The target was a ubiquitin-like domain-containing protein from Eumetazoa.

Target sequence: MADEDAEDSTEFEGLSHSEAMSIFRKELSKVMQDPLLVGLPSEPTVEEITAQLALEHGLAIMVNVRQQDKMATILPVVVVQDATVLDLKKAIQRHITLKQTREGGATYISWKYVWRTFWLMFEGQKLSDDHKSLKEYGISSRDEVTFAKRLKRK

Starting minibinder sequence: MSFKERLRELLSNPGYRVSDLMALFREEFEEIKRSGDRSEAIELLAIMYIFFKSGDIRDVIEIFR

Predicted starting complex, target first:
């Protein structure tokens, strides 16, 4: 049956699974520390690892997204080769949310408000069609995309 | 036999042991360090992370497709 679910106690109970995970985590840490894996965060998500793999295989591009904050922070956002503007918007959202979580931020972000308020811009072009690919706008890997505020009407 | 084939074979055995799996990962990583292939290192890391989260061969197969 589920022999791998059999729990061995060490000292006080159930540590067979816990002990195995500790050993696995130790081996994983050794791999993560190797110079071949430089540039990954210390606690990467599965999504981040998958994105890096896609970049290594040429199945993704990295778009540098400049934020509208005082520091003009550049977010290296990864999307598939055939990404649309909508895909990029979703990737930006995931990237910023994860960054805030890691930095201890609790700021609520209404992405509906963000996308109604701002255009994404590339070389003076508004990325106005969510269904067009980034390639159709001439965006390649490592190109920079910025935010520009839309003109509001009452 | 390639690492991916060895992994698939091991995980298809209903009686596989975690220690066998760890040995396979360690052996592959030592080989990757000798070759210096970053892409292979990232692939191994991805496999280890998926296994760590699920322990299910189907999730590992999804990485390879």

All structures were predicted, and the effect of each mutation was judged from those predictions rather than measured.

## Mutant 1: R38H

R38H was predicted to weaken binding, so the starting design remained the running best. From binder helix 3, R38 had formed a salt bridge with target E56 and hydrogen bonds to the backbone of target L36 and V38. The mutant could not be placed reliably on the target, perhaps because histidine is too short, and too seldom charged, to span these partners.

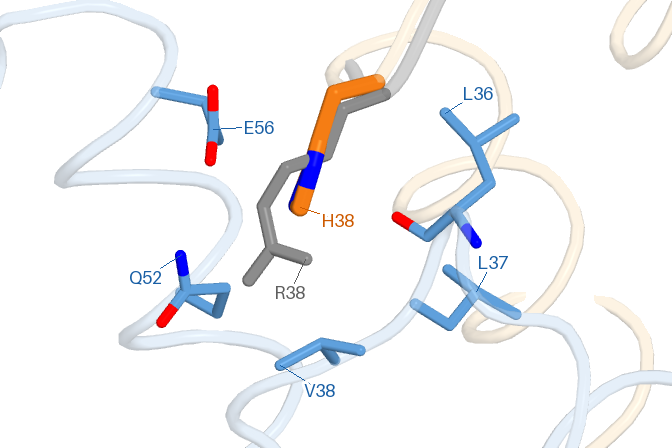
R38H near target L36, V38 and E56, with the old side chain in gray, the new one in orange and target residues in blue. The close-ups each come from a single predicted structure, whose polar contacts are dashed; the text counts only contacts that most of the models share.

## Mutant 2: D37Y and S39N

Combining D37Y with S39N gave a poorer predicted binder. Binder loop position 37 only grazed target L36, whether as aspartate or tyrosine. Binder S39 had rested against target E56, whereas asparagine hardly reached it. That loss may have outweighed a new contact between binder R38 and target L37, although neither mutation was tested alone.

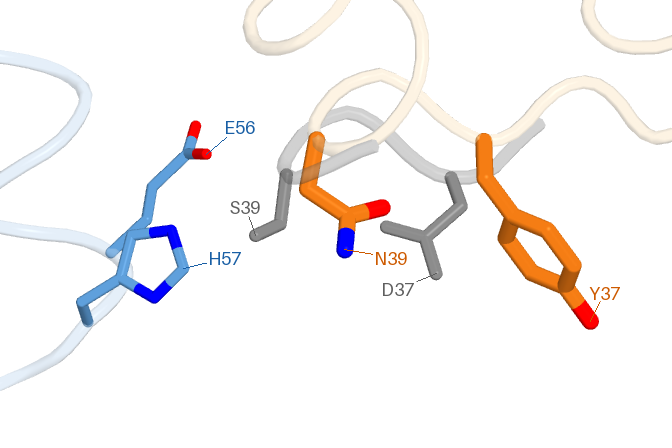
S39N and D37Y, shown with target E56 and H57.

## Mutant 3: S39L and A41V

S39L and A41V together were expected to hurt. Binder S39 had lain against target E56, and binder A41 against target L36 and L37. Bulkier side chains may have crowded these close approaches, but the mutant's placement was too uncertain to confirm this.

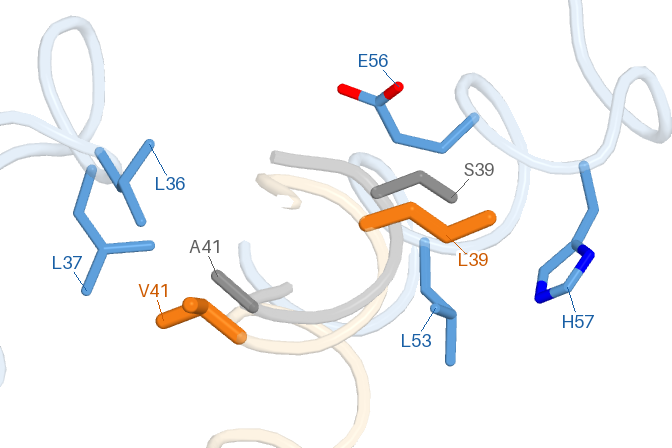
A41V and S39L beside target L36, L37, L53, E56 and H57.

## Mutant 4: F29L, R38E and M48Y

With F29L, R38E and M48Y, the modelled interface deteriorated sharply, and no dependable complex emerged. Binder F29 had covered target V31 and D34, while binder M48 had met target F24, L28 and V31. Reversing the charge at binder position 38 probably replaced attraction to target E56 with repulsion, though the other mutations could also have contributed.

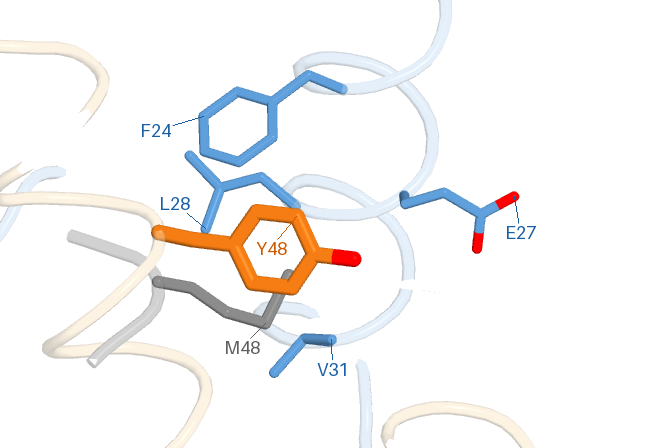
M48Y among target F24, E27, L28 and V31.

## Mutant 5: F29P, K33M and L45N

The combination of F29P, K33M and L45N was predicted to be damaging. Binder L45 had contacted target L28, M32, L37 and I49, of which asparagine kept only L37. Binder P29 retained target V31 but lost D34, while binder M33 spread from target D34 to V31 and L36. A proline within helix 2 or a polar amide facing hydrophobic residues could each explain the result.

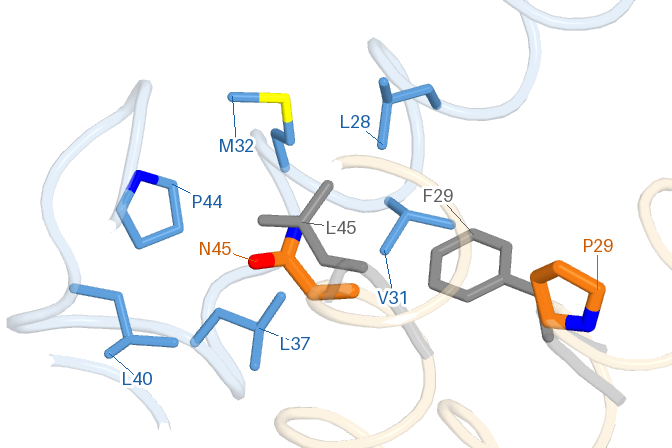
L45N and F29P near target L28, V31, M32 and L37, with the old binder superimposed on the new pose.

## Mutant 6: F29I and R38M

F29I with R38M produced a much poorer predicted binder, whose position on the target was unresolved. Methionine is long and flexible, but cannot reproduce arginine's salt bridge to target E56 or its hydrogen bonds to the target backbone. The branched isoleucine may also have fitted target V31 less well than phenylalanine had.

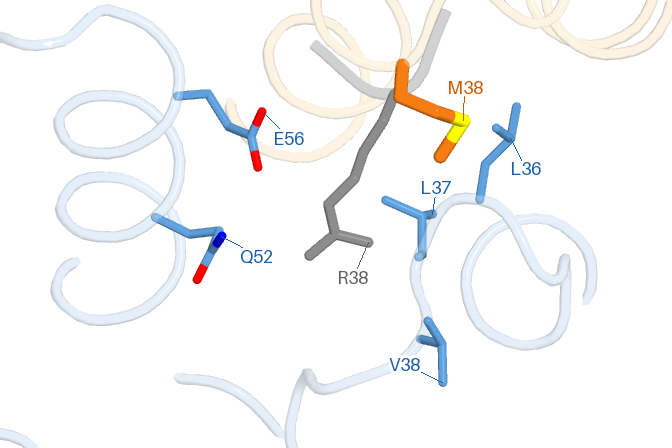
R38M near target L36, V38 and E56, with the mutant superimposed on the earlier design's pose.

## Mutant 7: Y16F, I42F and M48H

Y16F, I42F and M48H were jointly predicted to weaken binding. Binder position 16 made no persistent target contact in either form. Binder F42 kept the isoleucine's partners, target L37, Q52, L53 and E56, and added L40. Binder H48 stayed on target F24 and L28 but exchanged V31 for E27. A polar ring may have suited that largely hydrophobic patch less well, although the contacts did not settle the cause.

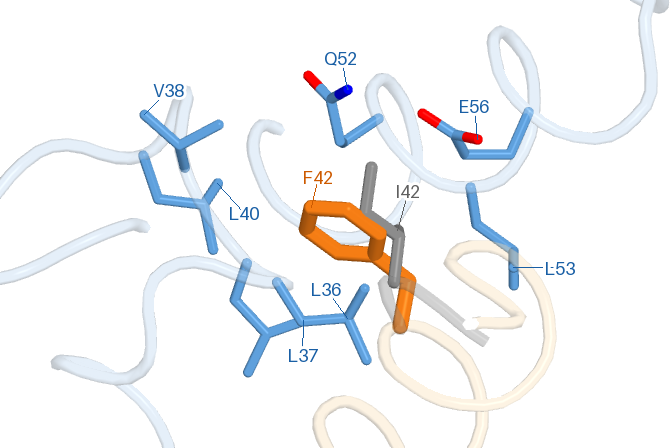
I42F among target L37, L40, Q52, L53 and E56.

## Mutant 8: M48K

On its own, M48K was expected to hurt. The methionine had lain across target F24, L28 and V31, and the lysine mutant yielded no trustworthy arrangement. Because both side chains are long and flexible, the likeliest cost was bringing a charge onto this nonpolar surface.

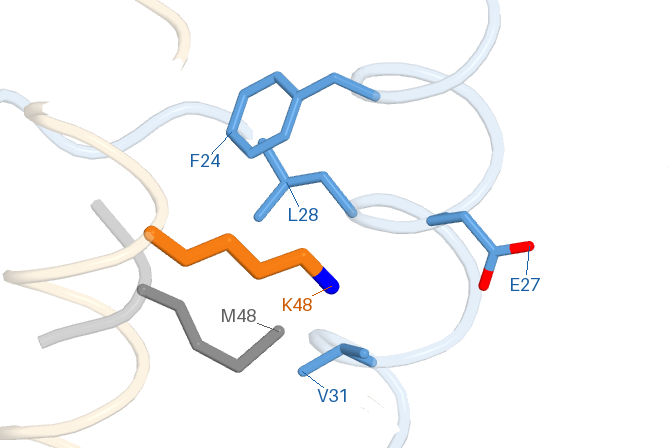
M48K facing target F24, E27, L28 and V31.

## Mutant 9: A46I

A46I was predicted to be tolerated, with no clear advantage, and was not retained. The alanine had only brushed target I49, whereas isoleucine packed against target I49 and L53. Binder M22 also gained target I23. There was apparently room for a larger side chain, but filling it brought no evident benefit.

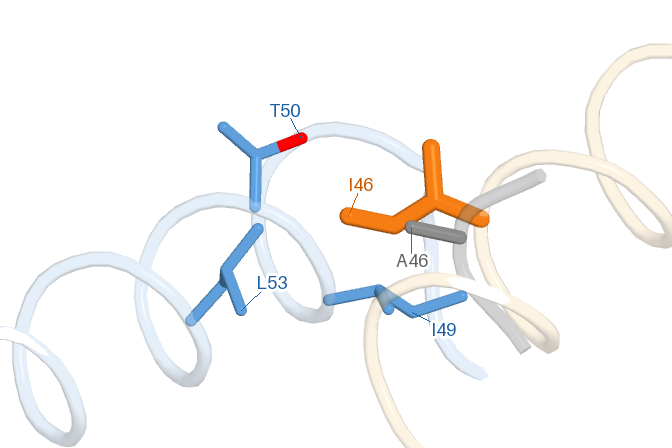
A46I beside target I49, T50 and L53.

## Mutant 10: Y16R, F25D and F29M

Together, Y16R, F25D and F29M were predicted to be severely damaging, leaving the complex poorly defined. Binder Y16 had lacked a stable target partner, but binder F25 had packed against target F24, and binder F29 against target V31 and D34. Replacing an aromatic pairing with a charged aspartate was a plausible cause, though not an isolated one.

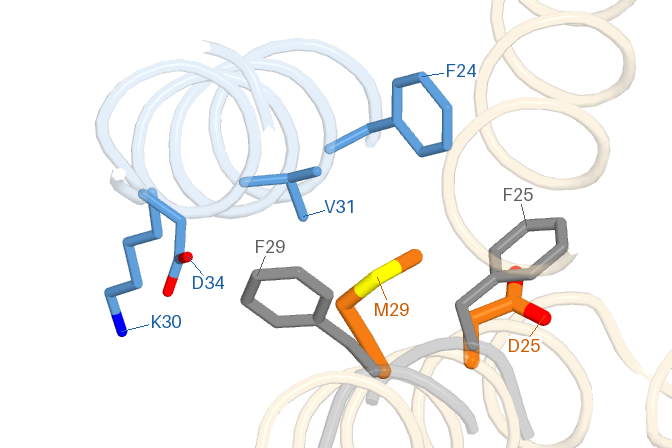
F29M and F25D near target F24, K30, V31 and D34, with the mutant overlaid on the earlier design's pose.

## Mutant 11: K33Y

K33Y alone was predicted to weaken binding greatly. The lysine, in binder helix 2, had rested against target D34, and the mutant could not be positioned with confidence. A flexible, positive side chain may suit that acidic neighbour better than a bulky ring, but so modest a contact did not fully explain the size of the effect.

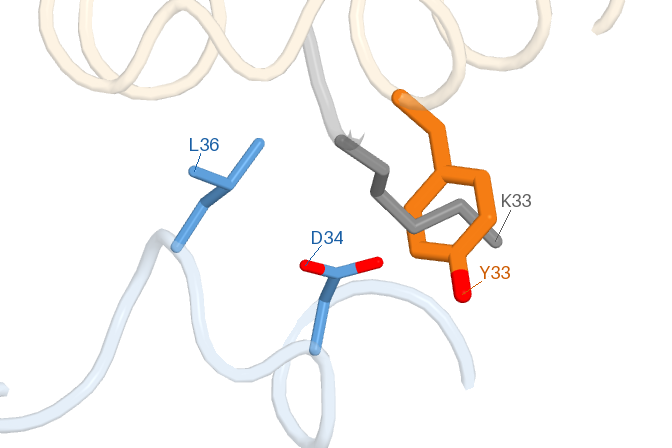
K33Y next to target D34 and L36.

## Mutant 12: R38N, L45I and F51K

R38N, L45I and F51K made a far poorer predicted binder, with no reliable docking geometry. Asparagine lacked the reach and charge that binder R38 had offered target E56, isoleucine altered the shape presented to target M32 and L37, and lysine removed an aromatic partner of target F24. Their contributions could not be separated.

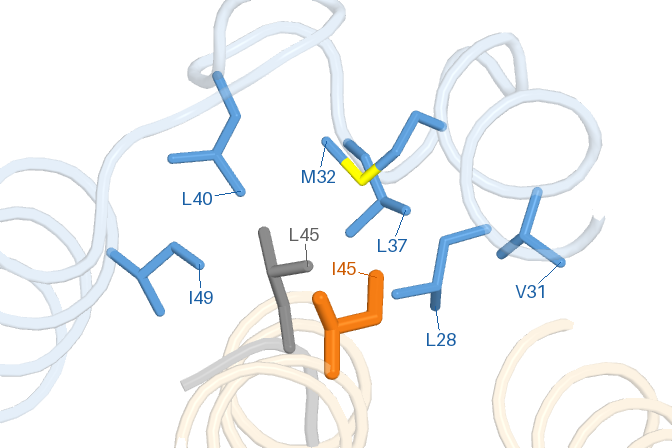
L45I among target L28, M32, L37 and I49.

## Mutant 13: R38E, M48I and K53S

Introducing R38E, M48I and K53S was expected to hurt considerably, and left the binding mode uncertain. As in mutant 4, a glutamate replaced the salt-bridge partner of target E56, again suggesting repulsion. Altered packing on target F24, L28 and V31, or loss of binder K53's contact with target V46, may have added to the cost.

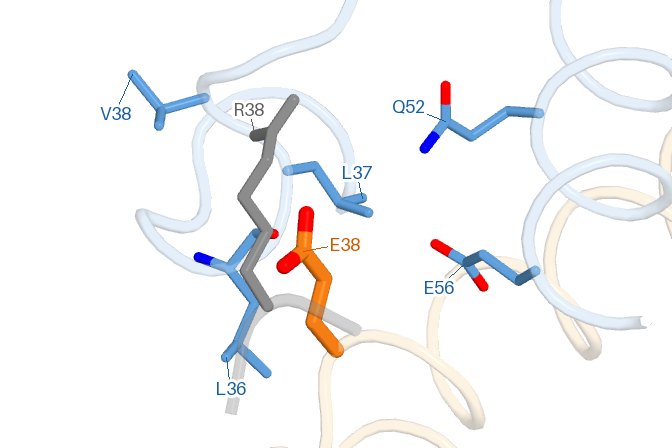
R38E near target L36, V38, Q52 and E56.

## Mutant 14: L45A

L45A was predicted to strengthen binding, and this mutant became the running best. Of the leucine's partners, target L28, M32, L37 and I49, alanine kept only L37, while the adjacent binder A46 settled against target I49. Removing bulk may have let helix 3 seat more comfortably. Alanine also favors helices more than the asparagine and isoleucine tried here earlier.

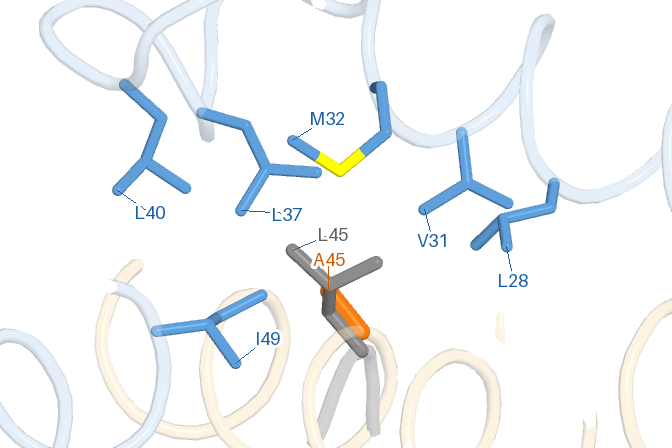
L45A facing target L28, M32, L37 and I49.

## Mutant 15: M48E and Y49D

When M48E and Y49D were added to the L45A design, the modelled interface deteriorated markedly. Binder M48 had contacted target F24, E27, L28 and V31, and binder Y49 had contacted target L28, P44 and I49. No convincing complex was obtained, probably because carboxylates are costly to bury against a mostly hydrophobic surface with an acidic edge.

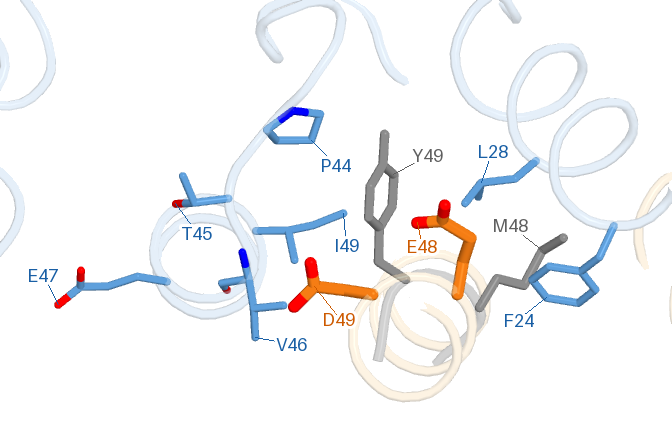
Y49D and M48E near target F24, L28, P44 and I49, with the mutant overlaid on the earlier design's pose.

## Mutant 16: I42L, F52A and R58P

I42L, F52A and R58P were together predicted to be advantageous, and joined L45A in the running best. Binder L42 kept target L37, Q52 and L53 while trading E56 for the hydrophobic I49. Binder A52 gave up target M21 and L28, but stayed on F24 and made a backbone hydrogen bond to target R25. Binder loop position 58 had no lasting target contact before or after.

Elsewhere, binder V18 reached target M21, binder R38 hydrogen-bonded to target Q52, and binder Y49 to the backbone of target S42. These changes suggested a reseating of the binder that could not be credited to any single mutation.

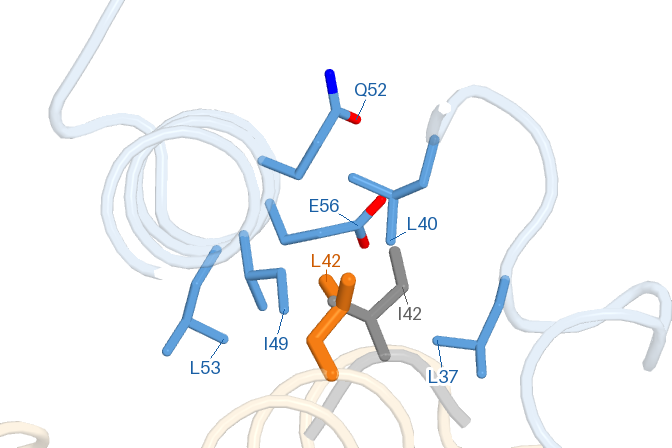
I42L among target L37, I49, Q52, L53 and E56.

## Mutant 17: M22N, F29R and G36M

M22N, F29R and G36M yielded a poorer predicted binder than the running best. Binder R29 lost the phenylalanine's packing on target V31 and D34 and sat near the like-charged target K30. Binder N22 hydrogen-bonded to the backbone of target A20 but left target E27, which also lost its salt bridge with binder R26. Binder position 36 remained peripheral. The electrostatic changes may have outweighed the new hydrogen bond.

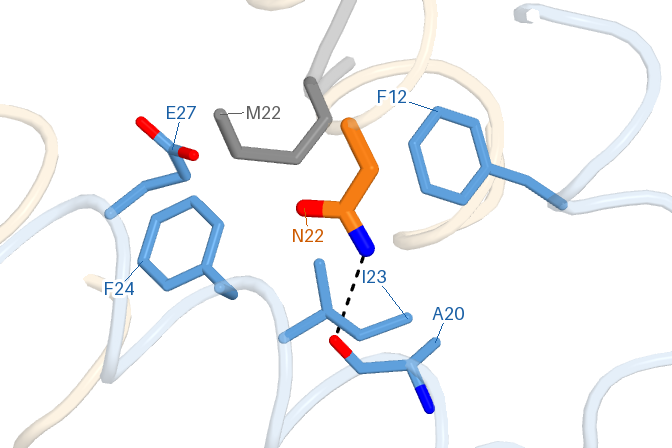
M22N beside target F12, A20, I23, F24 and E27.

## Mutant 18: M22I and Y49L

With M22I and Y49L, the modelled interface improved, and both were carried forward. Binder I22 kept target F12 and F24 and exchanged E27 for I23. Binder L49 kept target M32 but shifted from L28, P44 and I49 to T45 and V46, giving up the hydrogen bond to target S42. Binder A45 moved from target L37 to M32. Better matching of nonpolar surfaces was a possible explanation, with each mutation's share unknown.

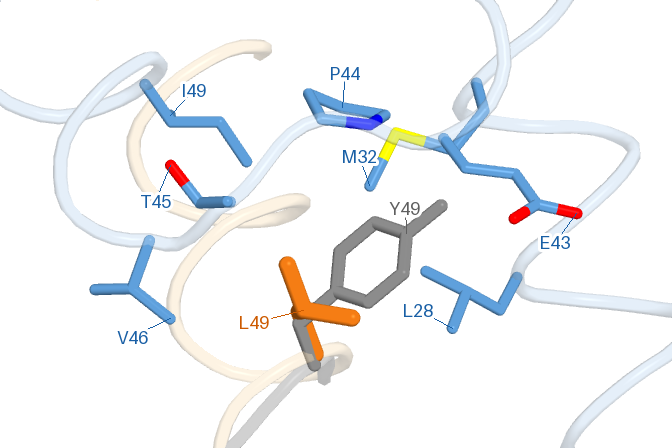
Y49L among target L28, M32, P44, T45, V46 and I49.

## Mutant 19: R38P and A45L

R38P with the reversion A45L was predicted to be highly damaging, and neither was kept. Proline only skimmed target L36 and L37, losing the backbone hydrogen bonds and the salt bridge to target E56. The restored leucine contacted target V31, M32, L37 and I49, while binder L49 left target M32, T45 and V46 for L28. Both the missing polar anchor and renewed crowding may have mattered.

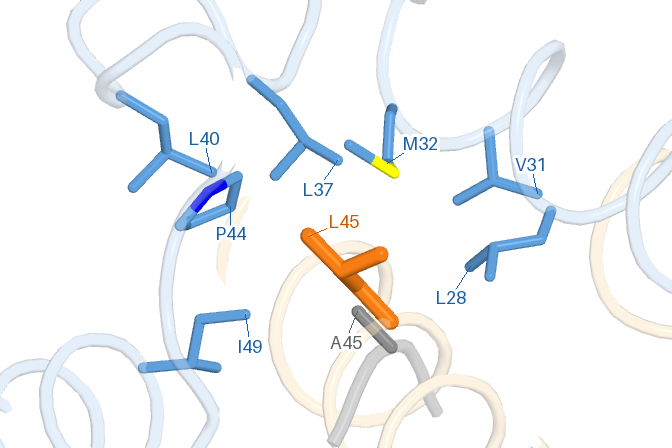
A45L near target L28, V31, M32, L37 and I49.

## The resulting design and the target's preferences

Mutant 18 was the best design overall. Carrying M22I, I42L, L45A, Y49L, F52A and R58P, it was a far better predicted binder than the starting design, with a confidently modelled interface.

Final sequence: MSFKERLRELLSNPGYRVSDLIALFREEFEEIKRSGDRSEALELAAIMLIFAKSGDIPDVIEIFR

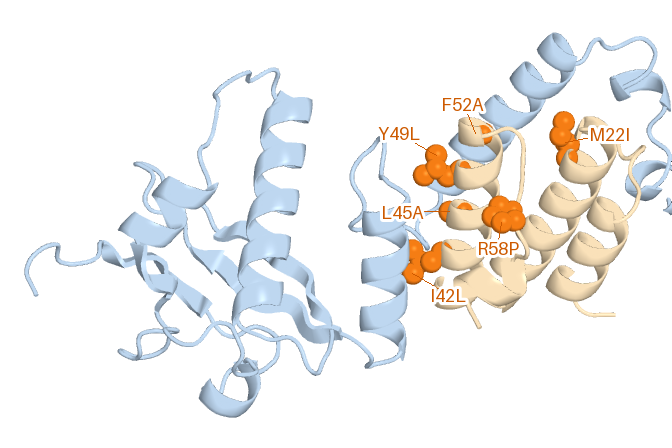
The final complex, with the target in pale blue, the binder in pale orange and side chains that differ from the start as orange spheres.

The predictions favored a hydrophobic face on binder helices 2 and 3, bordered by positive residues. Binder V18, I22, F25, M48 and F51 surrounded target F24, and binder F29 covered target V31. Leucines at binder positions 42 and 49 met target L37 and L53, and target M32 and V46, respectively. At the border, binder R38 linked target E56 to the target's loop backbone, binder K33 lay against target D34, and binder R26 paired with target E11 and E27.

Single mutations supported arginine at binder position 38, lysine at 33, an uncharged side chain such as methionine at 48, and a small alanine at 45. Binder I22, L42, L49 and A52 were favored only as parts of combinations. The predictions argued against replacing binder R38, placing charges on the hydrophobic face, or adding bulk merely to gain contacts, which made no clear difference at binder position 46 and was disfavored at 45.